Engineer: A tryptophan sits among charged side chains on the strands of this site. The target is a glyoxalase from Curtobacterium, possibly a single domain of it, and the binder is a nanobody.

Target sequence: MPTFVATVLQSPEPLRLARFSGALTGWTVHEDDPTWARVRPADGAGLSVQYDPEYVAPVWPSEAGAQNMQLHLDFQVEDLPGAVERAVGLGVREAAYQPQDDVRVLLDLDGHPFCLFLPGA

Starting nanobody: QVQLVESGGGLVQAGGSLRLSCAASGFTFSDHNMNWFRRAPGKEREFVAAITYNGRSTFYTDSVQGRFTISRDHAKNTVSLQMNSLRPEDTAVYYCAARSVVTDKDDPYWGQGTRVTVSA

Computed backbone of the complex, before any changes:
Amino acid sequence: MPTFVATVLQSPEPLRLARFSGALTGWTVHEDDPTWARVRPADGAGLSVQYDPEYVAPVWPSEAGAQNMQLHLDFQVEDLPGAVERAVGLGVREAAYQPQDDVRVLLDLDGHPFCLFLPGA
Amino acid sequence: QVQLVESGGGLVQAGGSLRLSCAASGFTFSDHNMNWFRRAPGKEREFVAAITYNGRSTFYTDSVQGRFTISRDHAKNTVSLQMNSLRPEDTAVYYCAARSVVTDKDDPYWGQGTRVTVSA
Repeated sequence: MPTFVATVLQSPEPLRLARFSGALTGWTVHEDDPTWARVRPADGAGLSVQYDPEYVAPVWPSEAGAQNMQLHLDFQVEDLPGAVERAVGLGVREAAYQPQDDVRVLLDLDGHPFCLFLPGA
Repeated sequence: QVQLVESGGGLVQAGGSLRLSCAASGFTFSDHNMNWFRRAPGKEREFVAAITYNGRSTFYTDSVQGRFTISRDHAKNTVSLQMNSLRPEDTAVYYCAARSVVTDKDDPYWGQGTRVTVSA
């Protein structure tokens, strides 16, 4: 039986993205070298960040012929405006397009879209 | 059986050069990023250099940038560190490490190290 250990994000700067991810989640950051970092919760699956020499940020919303986003991370929060303010304070930005009021789409330091959302969204 | 065997360490005067080599066996070399770390007396191990599995990108800690060059040879399953303009603060045990790009392991494979001493 396989065990789900982590989602791996591609990045041109893994240590920077891992530090942001650790600050956002409160998870422990392991920085082994410039090409690889791990962001681990106390329990359950975490994140890893892998250097990609050919990295190109995903496009979102989808456009015909573009290298569109295929996967994104979802984080449930209890205070959406506060969580968005905190994330932006860590250096990321909100996406220009926001399709729902109870979800906010942000772009991480390398342009991966991710969502902060309220329970029930 | 995974093995990483470093060689090429020794005593050299400041301003001199050394070339370290690391022979790899027991794993698919082309699936691994290769690293050099070092541990100076009384200090923690620190990152020195890395080269990606395909050889297209290299990374260096600031203190060695422009002086050290990492390279890999896929035919010989080796990674090398050319160390030029050596300084006494480069004195350390140098370790080769391998990290898979196809599996997410907590720890890389490590060699046993080779000692470099740079005298004034």

Analyst: That tryptophan is the target's W36. Numbering runs sequentially along each chain, with no antibody scheme. Every structure and binding effect here is a computed prediction, not an experimental finding.

Engineer: In CDR3, the binder's D106 lies against the target's R38 and forms a salt bridge with it. Does the nanobody bind better with D106T?

Analyst: No, predicted binding is about the same, so the starting design remains the reference, our best so far. Threonine only grazes R38, which suggests that this salt bridge adds little in the starting design.

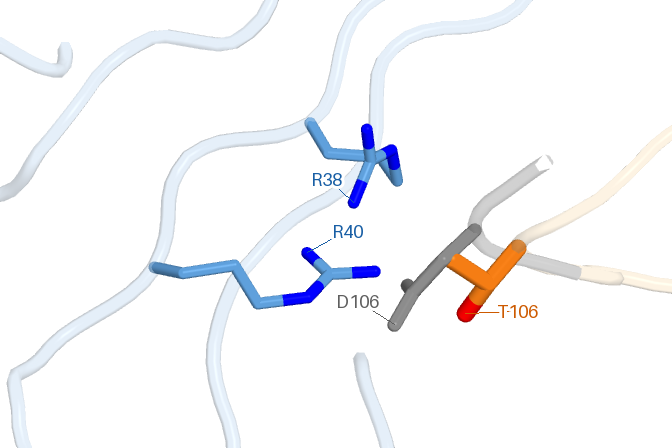
D106T beside target R38 and R40, with the old side chain gray, the new one orange and target residues blue. Only one of the repeated predictions is pictured each time, with dashes for its possible hydrogen bonds; the text goes by what most predictions agree on, which may be fewer bonds.

Engineer: Its neighbor K105 just brushes target W36. Tell me what K105L does to affinity.

Analyst: It leaves predicted affinity essentially unchanged, and we keep lysine. Leucine has equally little contact with W36, so the position seems peripheral. Elsewhere, binder N33 loses its hydrogen bond to target T35 at no evident cost.

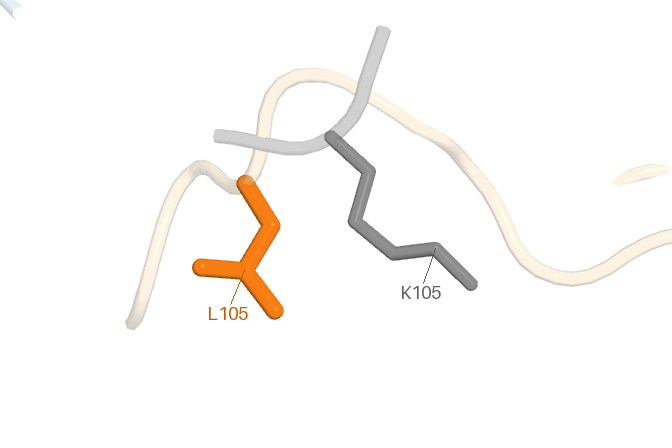
The binder's K105L mutation.

Engineer: In CDR2, S57 rests on target Y51 and hydrogen-bonds to it. Is S57T something I'd regret ordering?

Analyst: Not really; modelled binding is unchanged, and so is the reference. Threonine preserves both interactions, and its extra methyl group apparently adds nothing useful.

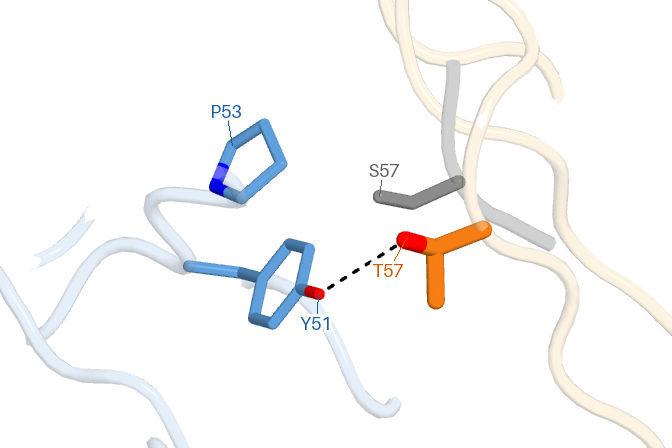
S57T near target Y51 and P53.

Engineer: Back in CDR3, D106 pairs with target R38, while P108 has no lasting contact. Does D106E+P108Y make it bind better?

Analyst: Yes, predicted binding goes up, and this becomes the reference. The longer glutamate bridges both target R38 and R40. Y108 lies against target D32 and hydrogen-bonds to its backbone and to target D33. Meanwhile, binder R99 loses its bridge to D33, and binder D104 loses its contacts with W36 and R40. Either mutation could plausibly supply the gain, but this step doesn't separate them.

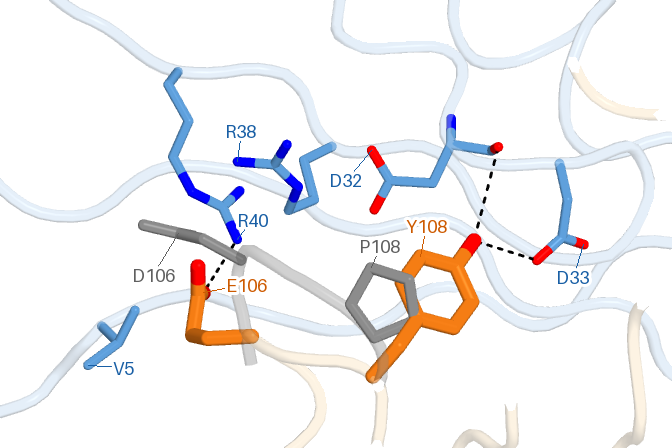
D106E+P108Y with target D32, D33, R38 and R40.

Engineer: The binder's T52 sits against target Y51. Is binding better with T52I?

Analyst: Yes, it's predicted to be better, and I52 joins the reference. Isoleucine keeps the Y51 contact and also reaches target P53. A larger nonpolar side chain probably suits the surface formed by those rings.

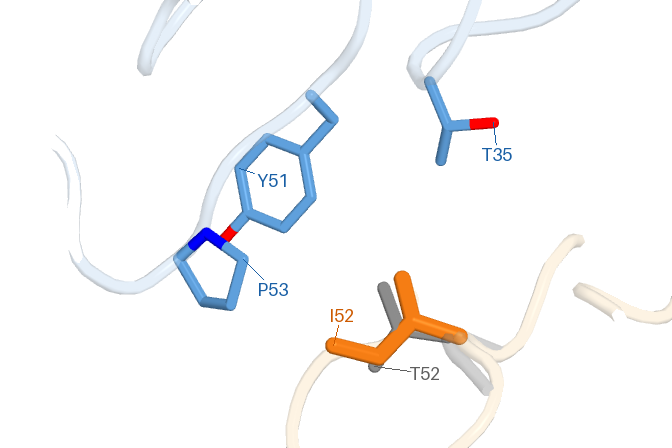
T52I with target T35, Y51 and P53.

Engineer: In CDR2, R56 forms a salt bridge with target E54, while binder Y108 contacts target D32 and D33. What does R56G+Y108P do to affinity?

Analyst: It lowers computed affinity, so neither is kept. Neither new residue holds a contact with the target. Binder R99 and D104 recover their earlier salt bridges, apparently too little compensation. This step alone can't say which loss matters more.

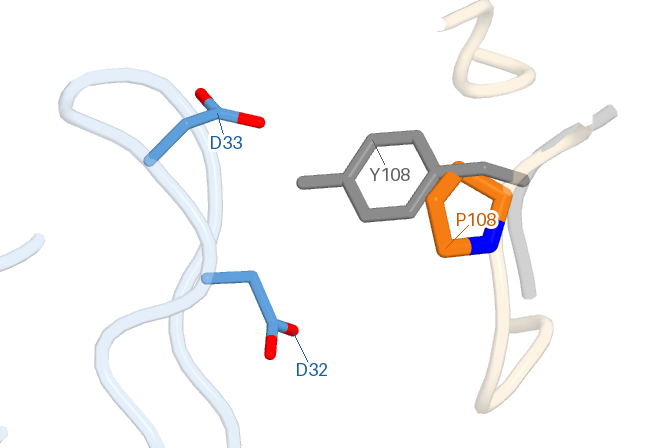
Y108P beside target D32 and D33.

Engineer: V102 and T103 in CDR3 have no consistent target contact. Would I regret ordering V102I+T103I?

Analyst: No, it improves predicted binding, and both go into the reference. I102 still has no stable contact, and I103 only skims target W36, so direct contacts don't explain the gain. Binder D104 regains its bridge to target R40, and Y108 picks up a hydrogen bond to the backbone of target D32. Perhaps the pair settles the loop into a more suitable shape.

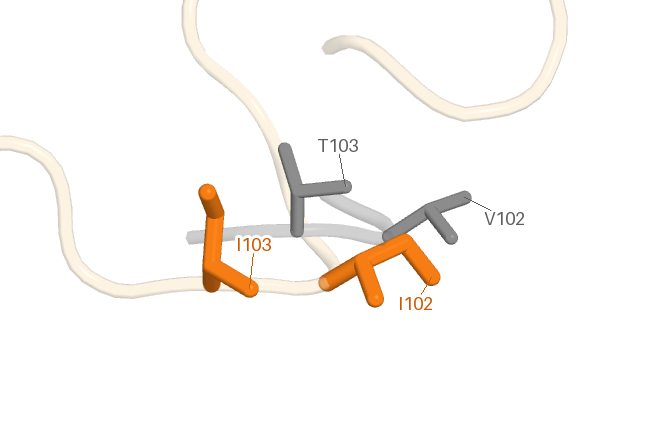
The binder's V102I+T103I mutations.

Engineer: Binder V101 makes a backbone hydrogen bond with target Q50. Does V101K improve binding?

Analyst: No, it's predicted to bind worse, and valine stays. The backbone bond survives, and binder R99 gains contact with target D32, so the contacts offer no clear cause. Another positive charge may be unwelcome in a loop facing the target's arginines.

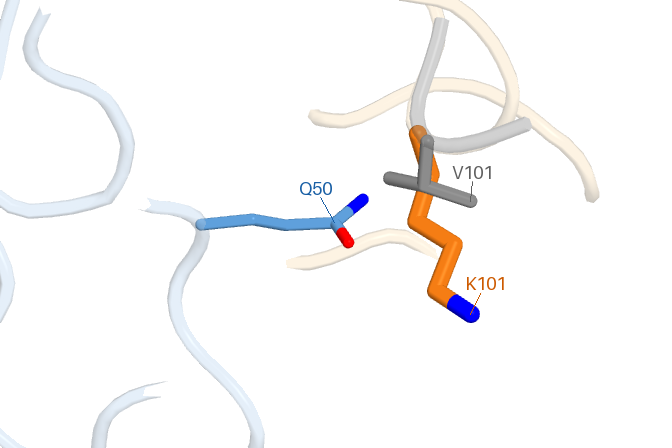
V101K beside target Q50.

Engineer: Binder R56 pairs with target E54, and S100 in CDR3 grazes target W36. Does the nanobody bind better with R56L+S100T?

Analyst: No, it's about the same in the predictions, and the reference stands. Neither replacement maintains a target contact, and packing shifts a little elsewhere in CDR3. The E54 salt bridge looks dispensable, perhaps because water serves those charges nearly as well.

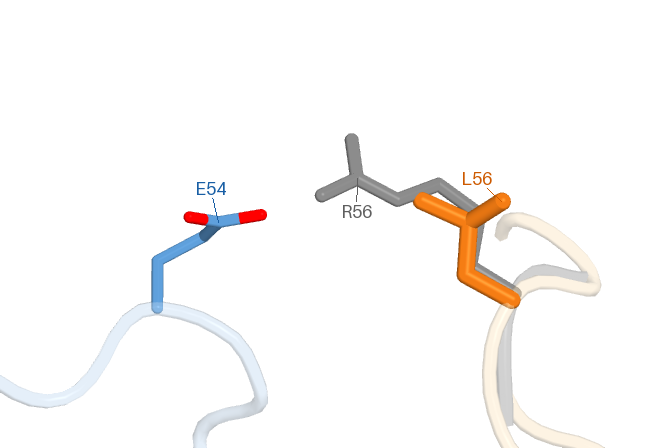
R56L beside target E54.

Engineer: Binder D104 touches target V8 and W36, bridges R40 and hydrogen-bonds to S48. Binder E106 bridges R38 and R40. Tell me what D104N+E106K does to affinity.

Analyst: It lowers predicted affinity sharply, so both acids stay. N104 still lies against V8 and W36 but loses the salt bridge and hydrogen bond, while K106 hardly reaches R38. Removing both negative charges and adding a positive one opposite those arginines is the likely cause, though each mutation's share is unknown.

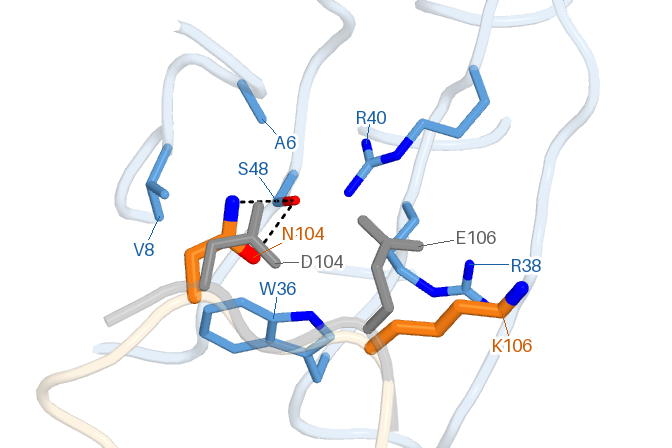
D104N+E106K with target V8, W36, R38, R40 and S48.

Engineer: N35 in CDR1 hydrogen-bonds to target D33, and binder S57 to target Y51. Is N35R+S57R an order I'd regret?

Analyst: Probably; modelled binding gets far worse, and the reference holds. R35 forms a salt bridge with D33 and a hydrogen bond to target T35, while binder N33 loses its own bond to T35. R57 still touches Y51 but without the hydrogen bond. The long arginines may fit poorly where short polar residues sat, and either could be responsible.

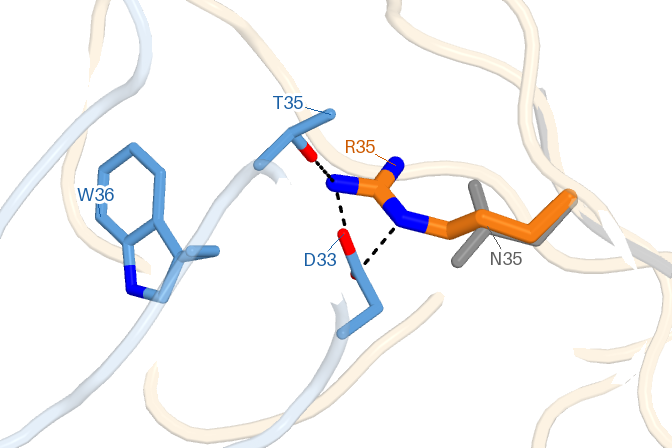
N35R with target D33, T35 and W36.

Engineer: Binder R56 bridges target E54, and Y108 hydrogen-bonds to target D33 and the D32 backbone. Does R56Y+Y108K make it bind better?

Analyst: No, predicted binding stays about the same, and neither is adopted. Y56 loses contact with E54. K108 keeps the packing and backbone bond at D32 and forms a salt bridge with D33, although binder N35 loses its bond there. Lysine seems able to stand in for tyrosine, at least in this pair.

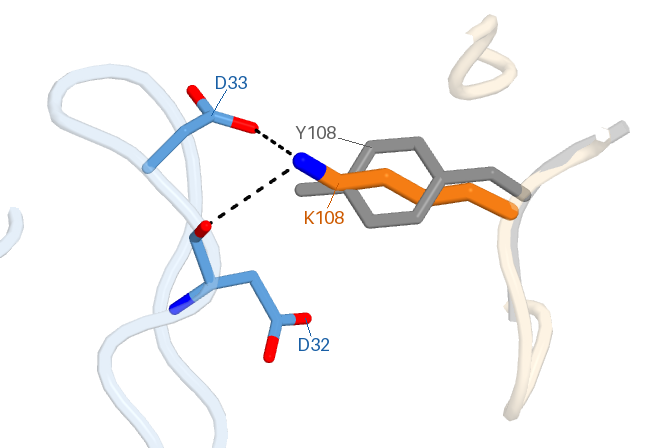
Y108K beside target D32 and D33.

Engineer: A50 in CDR2 only brushes target T35, while binder E106 pairs with target R38 and R40. Is binding better with A50H+E106V?

Analyst: No, it's predicted to be far worse, so both are dropped. H50 presses against target D33, P34 and T35 and hydrogen-bonds to T35, but binder N35 and F47 lose their D33 contacts. V106 touches R38 without any charge pairing. Crowding by histidine, the lost bridges or both could explain it. Since D106T is neutral in the starting design, I wouldn't blame valine alone.

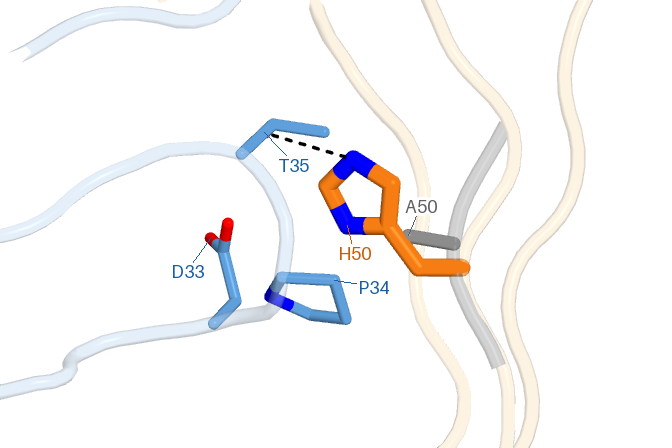
A50H with target D33, P34 and T35.

Engineer: Binder S57 still rests on target Y51 with its hydrogen bond. What does S57E do to affinity?

Analyst: It leaves computed affinity about where it is, so serine stays. Glutamate keeps both interactions, as threonine does, suggesting that several polar side chains can serve here. Binder R56 loses its bridge to target E54, again with no apparent penalty.

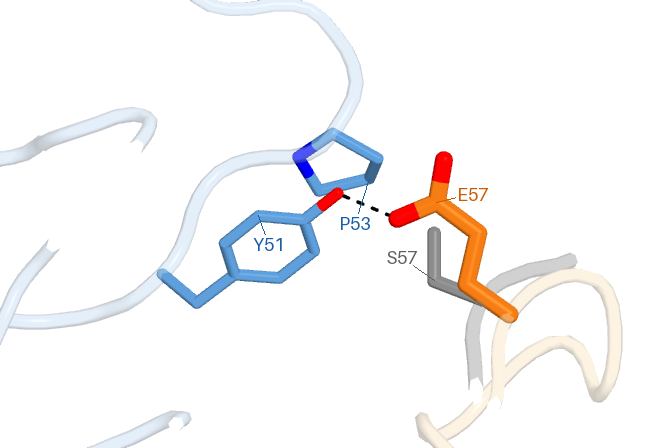
S57E near target Y51 and P53.

Engineer: Binder I103 skims target W36, and Y108 engages target D32 and D33. Would I regret I103V+Y108P?

Analyst: Probably; predicted binding gets worse, and the reference is unchanged. Neither new residue keeps a target contact, and binder E106 loses its bridges to target R38 and R40, though R99 regains one to target D33. Both steps that restore P108 fare worse, which points toward that position without isolating it.

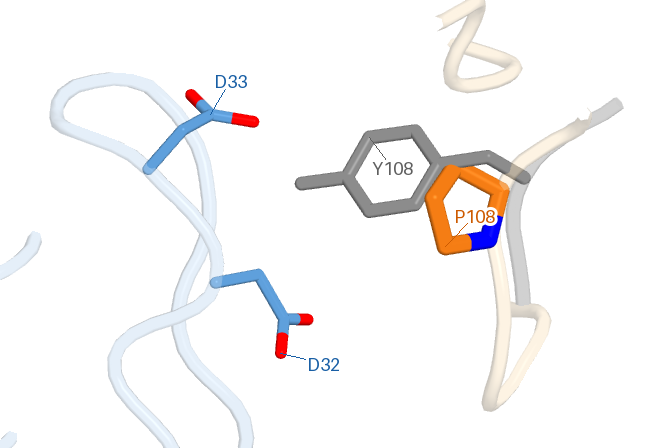
Y108P with target D32 and D33.

Engineer: Binder N35 hydrogen-bonds to target D33. Does N35K improve binding?

Analyst: No, it's expected to bind worse, so asparagine remains. Lysine lies against D33, forms a salt bridge with it and hydrogen-bonds to target T35, so the contacts alone don't explain the decline. As with arginine here, fitting a long, charged side chain and stripping away its water may cost more than the bridge returns.

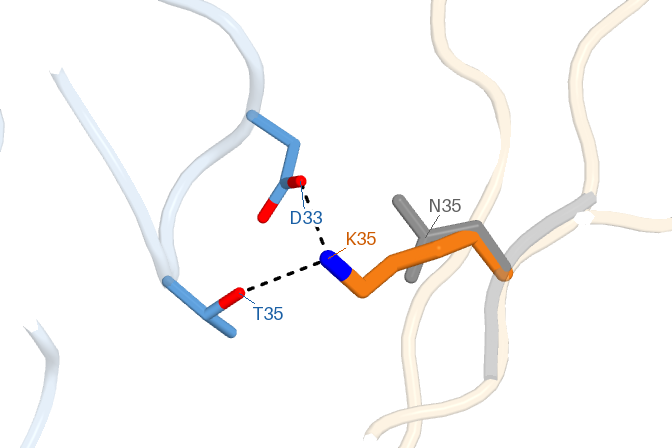
N35K beside target D33 and T35.

Engineer: Binder V101 has that backbone hydrogen bond with target Q50. Does the nanobody bind better with V101T?

Analyst: No, predicted binding is about the same, and we keep valine. The backbone bond persists, while binder R56 loses its bridge to target E54. Threonine is small, branched and uncharged like valine, which may be why it's tolerated where lysine isn't.

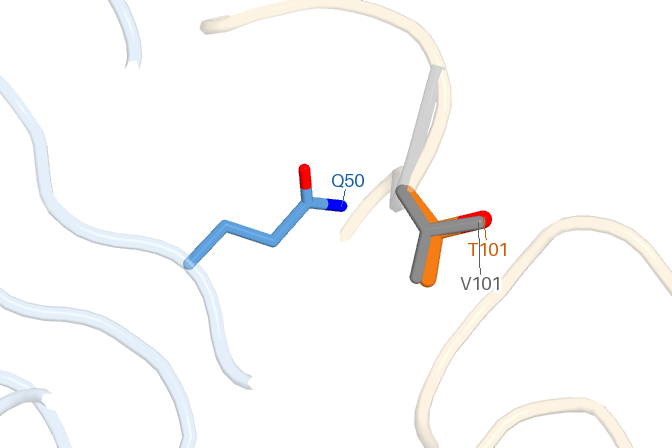
V101T beside target Q50.

Engineer: Which design comes out best overall?

Analyst: The one carrying T52I+V102I+T103I+D106E+P108Y. It's predicted to bind far better than the start, and its interface is modelled with confidence.

Final nanobody: QVQLVESGGGLVQAGGSLRLSCAASGFTFSDHNMNWFRRAPGKEREFVAAIIYNGRSTFYTDSVQGRFTISRDHAKNTVSLQMNSLRPEDTAVYYCAARSVIIDKEDYYWGQGTRVTVSA

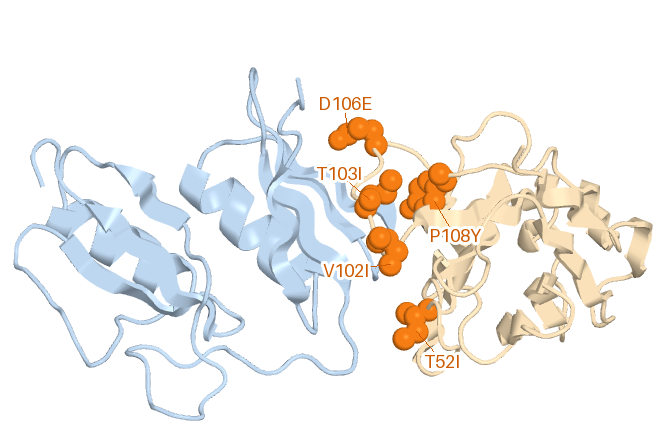
The final complex, with the target pale blue, the binder pale orange and side chains that differ from the start as orange spheres.

Engineer: So what does this target want from a binder?

Analyst: The predictions favor acids at binder positions 104 and 106, facing target R38 and R40, and a side chain at 108 that reaches target D32 and D33 and donates hydrogen bonds, such as tyrosine or perhaps lysine. They favor nonpolar isoleucine at 52 against target Y51 and P53, the only gain traced to a single mutation. Isoleucines at 102 and 103 help as a pair, possibly indirectly.

Binder F47 and F59 cover target P34, and binder R99 lies on W36, though no step tests them. Binder position 56 looks permissive, and 57 accepts polar residues that keep the hydrogen bond to Y51.

The predictions argue against long, positive side chains at binder position 35, lysine at 101, and giving up both CDR3 acids. Proline at 108 and histidine at 50 are also suspect, though only from paired mutations. Beside target D33, the modelled interface prefers a short, neutral asparagine at binder position 35, even when a longer residue offers a salt bridge.